# Designing a minibinder around an exposed cysteine on a DUF982 protein

A cysteine lies on a helix in the middle of this binding site, with small and hydrophobic residues beside it and arginines at the rim. The target is a DUF982 domain-containing protein from Phyllobacteriaceae, and the binder is an 87-residue helical minibinder. All structures and outcomes here were computed, and none was measured.

Target sequence: MTSLAFLVPVPVRTNGVINDITTVREALVFLNQWPKPRRGPVYGCAVRSCNAAIAGQMTTDQARKAFVGFARIARILADSDFPLPNEANPAERSPKDRRFS

Starting binder: PPSLAERRRTIRRAFRLIREGLRLLRRKVRRAIEEGEYTEYKREYFAFLAWYLSLLASLLERRERRGRDRRGVLALAELAYREVEEA

This is the structural model for those sequences.
Amino acid sequence: MTSLAFLVPVPVRTNGVINDITTVREALVFLNQWPKPRRGPVYGCAVRSCNAAIAGQMTTDQARKAFVGFARIARILADSDFPLPNEANPAERSPKDRRFS
Amino acid sequence: PPSLAERRRTIRRAFRLIREGLRLLRRKVRRAIEEGEYTEYKREYFAFLAWYLSLLASLLERRERRGRDRRGVLALAELAYREVEEA
Repeated sequence: MTSLAFLVPVPVRTNGVINDITTVREALVFLNQWPKPRRGPVYGCAVRSCNAAIAGQMTTDQARKAFVGFARIARILADSDFPLPNEANPAERSPKDRRFS
Repeated sequence: PPSLAERRRTIRRAFRLIREGLRLLRRKVRRAIEEGEYTEYKREYFAFLAWYLSLLASLLERRERRGRDRRGVLALAELAYREVEEA
């Protein structure tokens, strides 16, 4: 259970604050709090992958990648390759794109 | 516990769903491009589904070699296929 730690934390931005998600269980806590109207197909894949990792059916890294995919589609993945100062402009998606995950 | 024959049928069905899902996804990508609807959002979404289906195929292959129950992966494959259909 403690071996469900991510080798690399997943930085997620909510309300302008970046929080590192460091374990499968932390990812599930985050997912369980995600607003129901914004739970799209990738949300489902992420939840099922995290549960599969807890059950030993998927590796921790595979679940991490599914959670990263969710965070990317939901547009909350903090860009970890934004070097300060001139590359780090977390591009906001066009308002016309739907924000389902 | 499921028989060997039941387990092999489950595995074959899961692989078939994954292959058909990837073929359907390629058709949807082609159509989106042709219709001018292949936005960056849709590209990322379809790329995630393709990756997820490939991951499930890898899990099925590994579990087949190790003799583990594959009903959980079949359920995941069925859900992933439905997502491709709805995309």

In the starting model, the binder's second helix laid a row of aromatic residues across the site, while its third helix reached target Pro41 and Arg48. Every mutation was in the binder, and each design was compared with the baseline, meaning the best design up to that point.

## The aromatic face of the second helix

The first design combined Tyr52Leu and Leu59Gln. Binder Tyr52 had rested against target Cys45 and hydrogen-bonded to Ser49, whereas Leu59 only grazed target Gln57, Met58 and Gln62. With these mutations, the complex was predicted to form far less readily. The binder could no longer be placed reliably. Leucine lacks the hydroxyl that may have anchored the starting pose, although either mutation could have contributed.

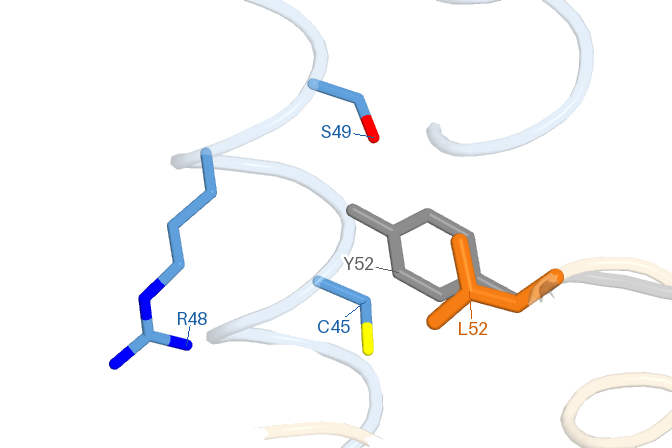
Tyr52Leu is laid onto the baseline pose near target Cys45, Arg48 and Ser49, with the old side chain gray, the new one orange and the target's residues blue. Throughout, dashed lines are the polar contacts of just the one model drawn; the text goes by what most predictions agree on, which may be fewer bonds.

Next, Tyr52Gln was paired with Glu44Leu, replacing a glutamate that touched target Arg72 and formed a salt bridge with Arg75. The computed verdict was greatly reduced binding. No dependable pose emerged, perhaps because both a charge pair and an aromatic contact had been removed.

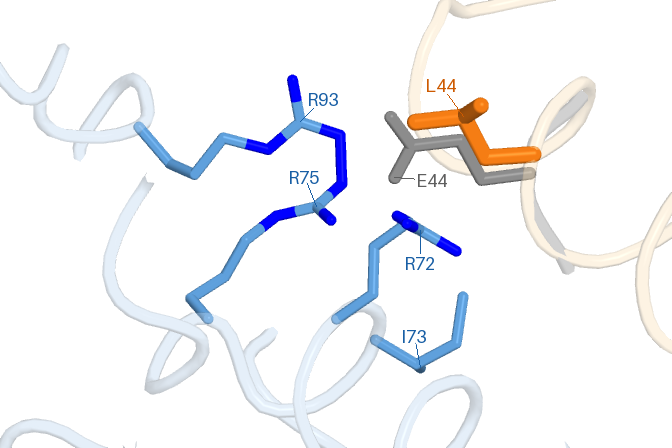
Glu44Leu is overlaid on the baseline pose beside target Arg72, Ile73 and Arg75.

Tyr52Val was then tried with Tyr41Asp. Binder Tyr41 had lain against target Ile73 and Asp97 and hydrogen-bonded to the backbone of Phe100. The modelled hold on the target became much looser. There was no trustworthy pose to inspect, but a carboxylate would be a poor neighbour for both the hydrophobic Ile73 and the acidic Asp97. The share due to each mutation was unresolved.

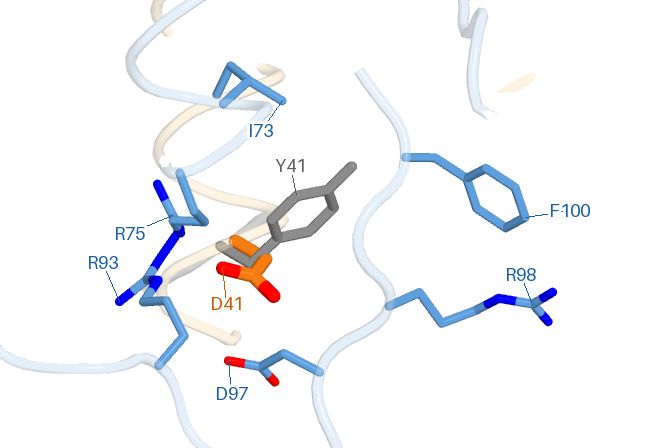
Tyr41Asp is overlaid on the baseline pose among target Ile73, Arg75, Asp97 and Phe100.

Tyr41Trp, on its own, put a larger ring in that same place. Carrying it, the binder was expected to attach about as firmly as before, and the baseline kept tyrosine. The tryptophan touched target Ile73, Arg75, Arg93, Asp97 and Phe100 but lacked the backbone hydrogen bond, so broader packing may have offset a lost polar contact.

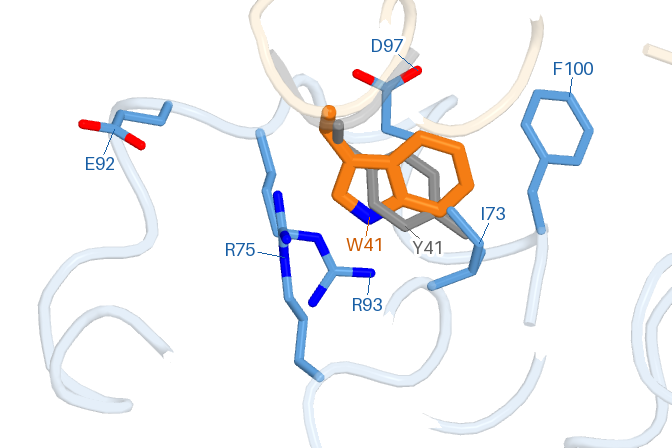
Tyr41Trp appears in its new pose, with the old binder overlaid, near target Ile73, Arg93, Asp97 and Phe100.

Tyr52Asp changed only the tyrosine that met target Cys45 and Ser49. The complex was predicted to form much less readily, and the binder found no convincing position. Aspartate probably could not reach the serine, and burying its charge beside the cysteine would be costly.

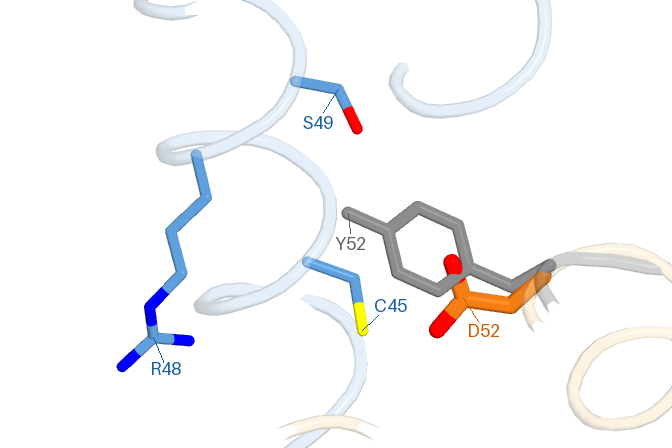
Tyr52Asp is overlaid on the baseline pose by target Cys45, Arg48 and Ser49.

Tyr45Phe and Phe48Met came together. Binder Tyr45 had covered target Pro41 and Val42, while Phe48 sat among target Val42, Cys45, Ala66 and Gly69. The predicted verdict was sharply reduced binding. The pose was uncertain, but such small target residues leave a shallow hollow that plausibly suits a rigid ring better than a flexible methionine. The missing hydroxyl at binder position 45 could also have mattered.

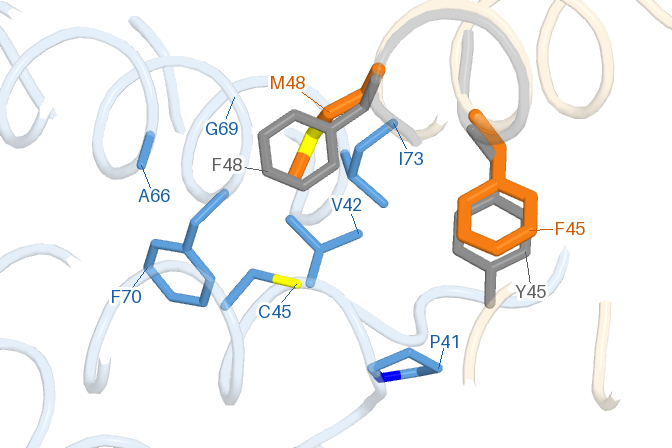
Phe48Met and Tyr45Phe are overlaid on the baseline pose against target Pro41, Val42, Cys45, Ala66 and Gly69.

## The third helix at target Arg48

Leu79Thr shortened a side chain that leaned on target Arg48. The modelled hold became much tighter, and this design became the baseline. Thr79 still touched the arginine and now hydrogen-bonded to it as well. The pose shifted, and binder Arg63 left target Gln57. A small polar residue probably suited this charged rim, and may have let the helices settle differently.

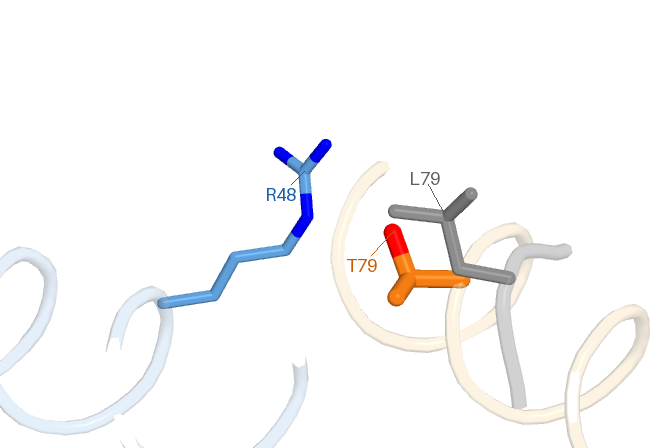
Leu79Thr is shown beside target Arg48.

## The flanks of the second helix

On that baseline, Glu44Pro was combined with Trp51Val. Binder Glu44 had paired with target Arg75, and Trp51 had lain across target Lys65 and Ala66. The binder was expected to attach far less firmly, and its placement became unreliable. Proline removes the charge and can distort a helix, while valine covers much less surface than tryptophan, so either could have been responsible.

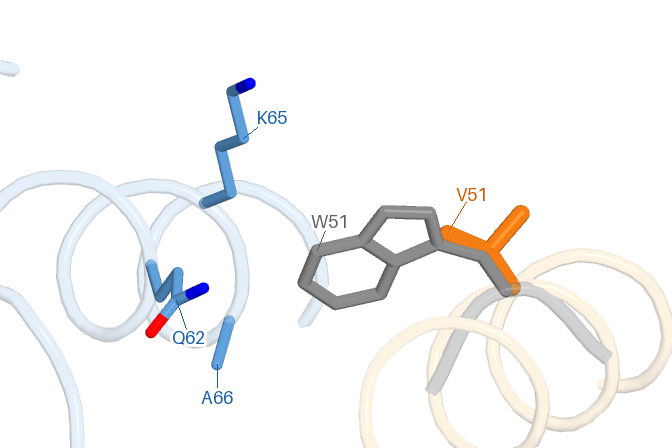
Trp51Val is overlaid on the baseline pose near target Gln62, Lys65 and Ala66.

Glu40Pro altered a residue with no lasting target contact. The complex was predicted to form much less readily. The proline made no stable contact either, but binder Thr79 lost its hydrogen bond to target Arg48, and binder Leu59 met target Met58. Local contacts did not explain the loss; proline may have disturbed the backbone that positions the aromatic row.

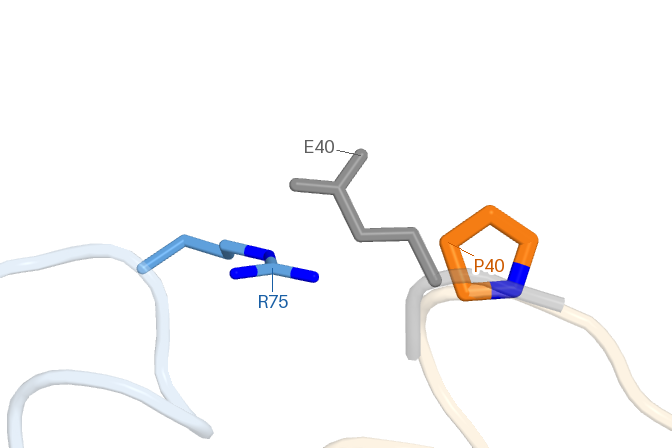
Glu40Pro is shown with target Arg75.

## Target Pro41 and the periphery

Leu4Pro and Glu83Ala followed. Binder Leu4, in the first helix, had no persistent partner on the target, while Glu83, in the third, touched target Pro41. The computed verdict was improved binding, and both mutations joined Thr79 in the baseline. Ala83 kept the contact with target Pro41, which binder Glu86 now reached and binder Tyr45 left. Alanine may have suited the nonpolar proline ring better than a carboxylate did, although neither mutation was tested alone.

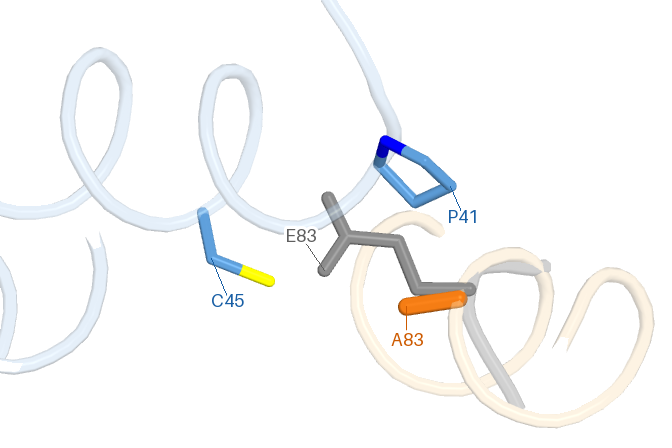
Glu83Ala appears in its new pose, with the old binder overlaid, beside target Pro41 and Cys45.

Ala50Gly removed a second-helix methyl group that had no regular contact with the target. The predicted hold was neither appreciably tighter nor looser, so alanine stayed. Glycine gained no contact, and the helix apparently tolerated its flexibility.

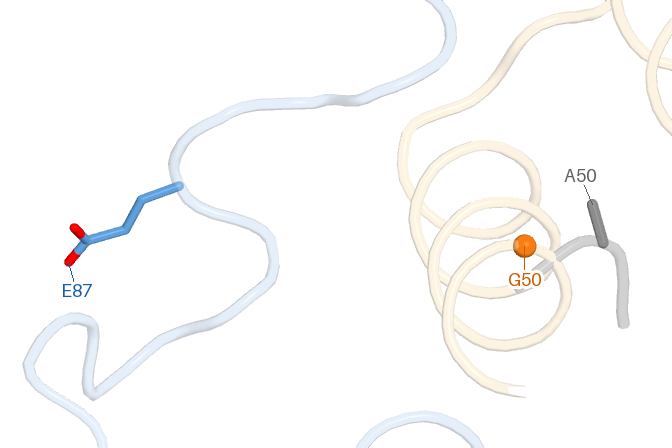
Ala50Gly is shown with target Glu87.

Leu55Lys and Ala83Leu changed the residues touching target Gln62 and Pro41, respectively. Carrying both, the binder was expected to attach much less firmly. Lys55 only brushed Gln62, while Leu83 stayed on Pro41. In the shifted pose, binder Tyr45 traded target Ile73 for Pro41, binder Leu59 reached target Met58 and Gln62, and binder Thr79 lost target Gly44 and Cys45. Either the new charge or the added bulk could have unseated the helices.

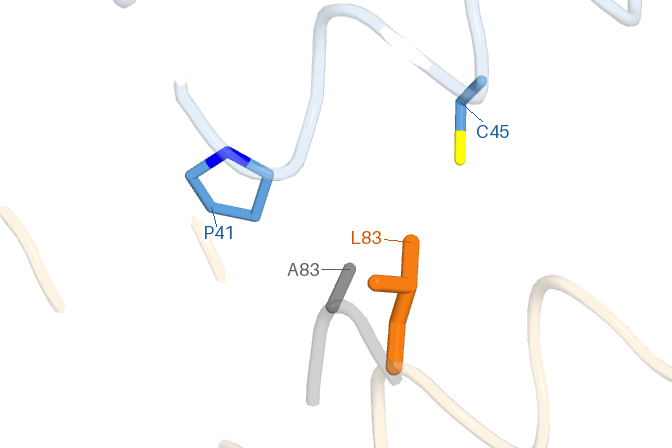
Ala83Leu is shown next to target Pro41 and Cys45.

## The central hollow and its rim

Glu40Leu was paired with Phe48Met. Binder Glu40 lacked a steady partner, whereas Phe48 now touched target Val42, Cys45, Ala66, Gly69 and Ile73. The complex was predicted to form far less readily, with no reliable pose. Both designs containing Met48 had fared alike, which pointed to the loss of the ring without isolating it.

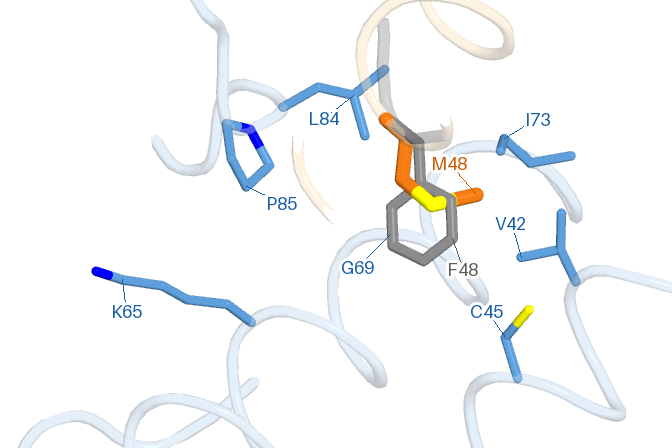
Phe48Met is overlaid on the baseline pose among target Val42, Cys45, Gly69 and Ile73.

Glu40His came with Glu86Ala, which trimmed the glutamate lying against target Pro41. The computed verdict was essentially unchanged binding, and neither was kept. His40 touched target Glu92 and made a backbone hydrogen bond with it, binder Thr39 hydrogen-bonded to target Asp97, and Ala86 scarcely reached Pro41. These peripheral changes may have cancelled out or simply counted for little.

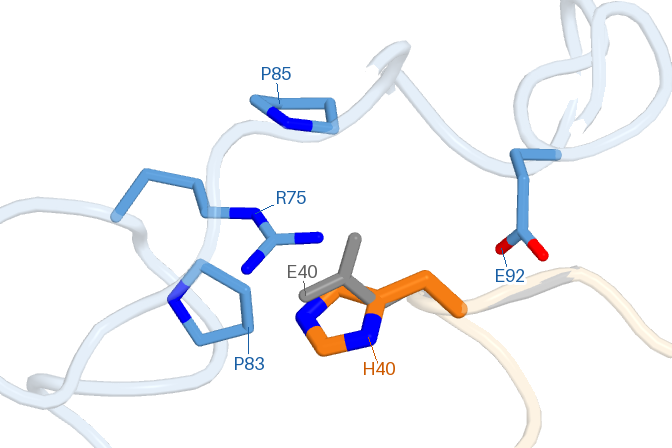
Glu40His appears in its new pose, with the old binder overlaid, near target Arg75, Pro83, Pro85 and Glu92.

Ala47Trp and Tyr52Pro were tried together. Binder Ala47 had no sustained contact, while Tyr52 lay on target Cys45 and hydrogen-bonded to both its backbone and Ser49. The modelled hold became far looser. The binder could not be positioned with confidence; a mid-helix proline could have bent the binding face, and the tryptophan might have crowded it.

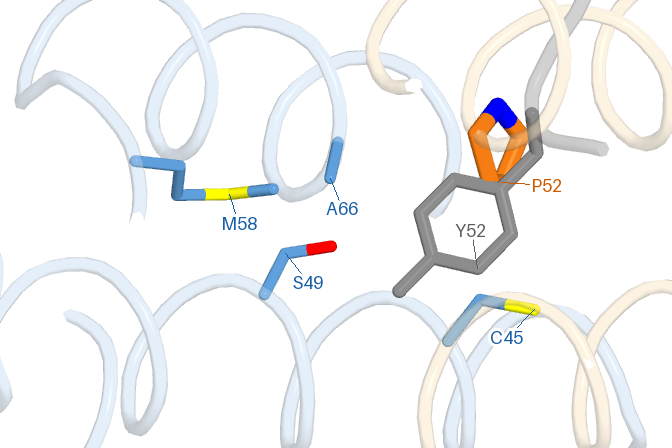
Tyr52Pro is shown with target Cys45, Ser49, Met58 and Ala66.

Tyr45Val and Tyr52Val replaced two rings, the first touching target Val42 and Ile73 and the second bonded to target Cys45 and Ser49. Carrying both valines, the binder was expected to attach more firmly, and this became the baseline. Val45 touched target Pro41 and Ile73, while Val52 had no lasting contact. The pose shifted: binder Gly72 and Val73 made backbone hydrogen bonds to target Gln57, binder Ala75 met target Arg48, and binder Ala83 and Glu86 left target Pro41. Smaller side chains may have permitted a seating that no longer needed Tyr52. Val52 had fared badly alongside Asp41 in the starting binder, so its value evidently had to be judged in context.

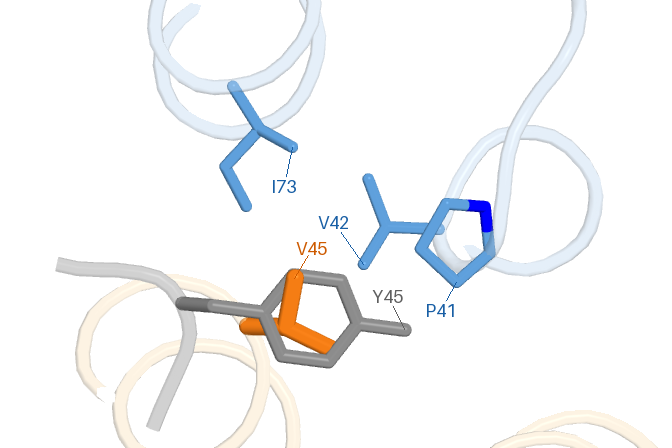
Tyr45Val is shown against target Pro41, Val42 and Ile73.

## The whole interface

That last design was the best overall, carrying Leu4Pro, Tyr45Val, Tyr52Val, Leu79Thr and Glu83Ala. It was predicted to bind far better than the starting binder, with a confidently modelled interface.

Final binder: PPSPAERRRTIRRAFRLIREGLRLLRRKVRRAIEEGEYTEYKREVFAFLAWVLSLLASLLERRERRGRDRRGVLALAETAYRAVEEA

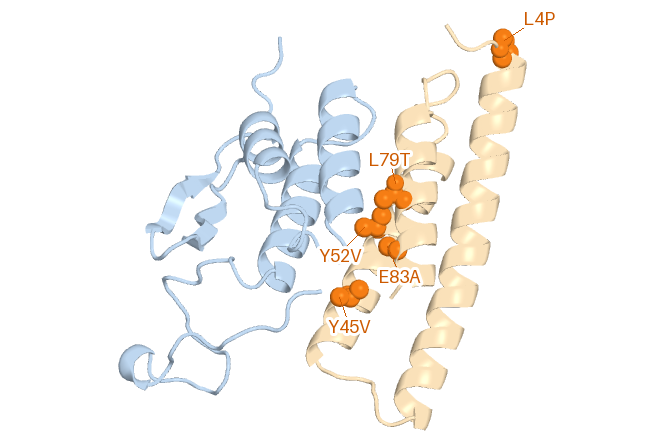
The final complex is shown with the target pale blue, the binder pale orange and the side chains that differ from the start as orange spheres.

The predictions favor a hydrophobic face on the binder's second helix. Phe48 belongs in the hollow beside target Cys45, Trp51 over target Lys65 and Ala66, and Leu55 against target Gln62. An aromatic residue at position 41 suits target Ile73, and Glu44 complements target Arg75. Most of these preferences rest on paired mutations and remain inferences.

On the third helix, the predictions favor Leu76 against target Cys45, Arg48 and Ser49, and above all threonine at position 79. The final model retained the threonine's packing against target Gly44, Cys45 and Arg48 without the hydrogen bond, so its size may matter as much as its hydroxyl. Alanine was the preferred choice at position 83, though never isolated. Positions 45 and 52 are best considered together, as tyrosines in the earlier poses or as valines in the pose that brings the binder's backbone to target Gln57. The models argue against proline in the second helix, new charges on its hydrophobic face, and giving up the central aromatic rings at positions 48 and 51.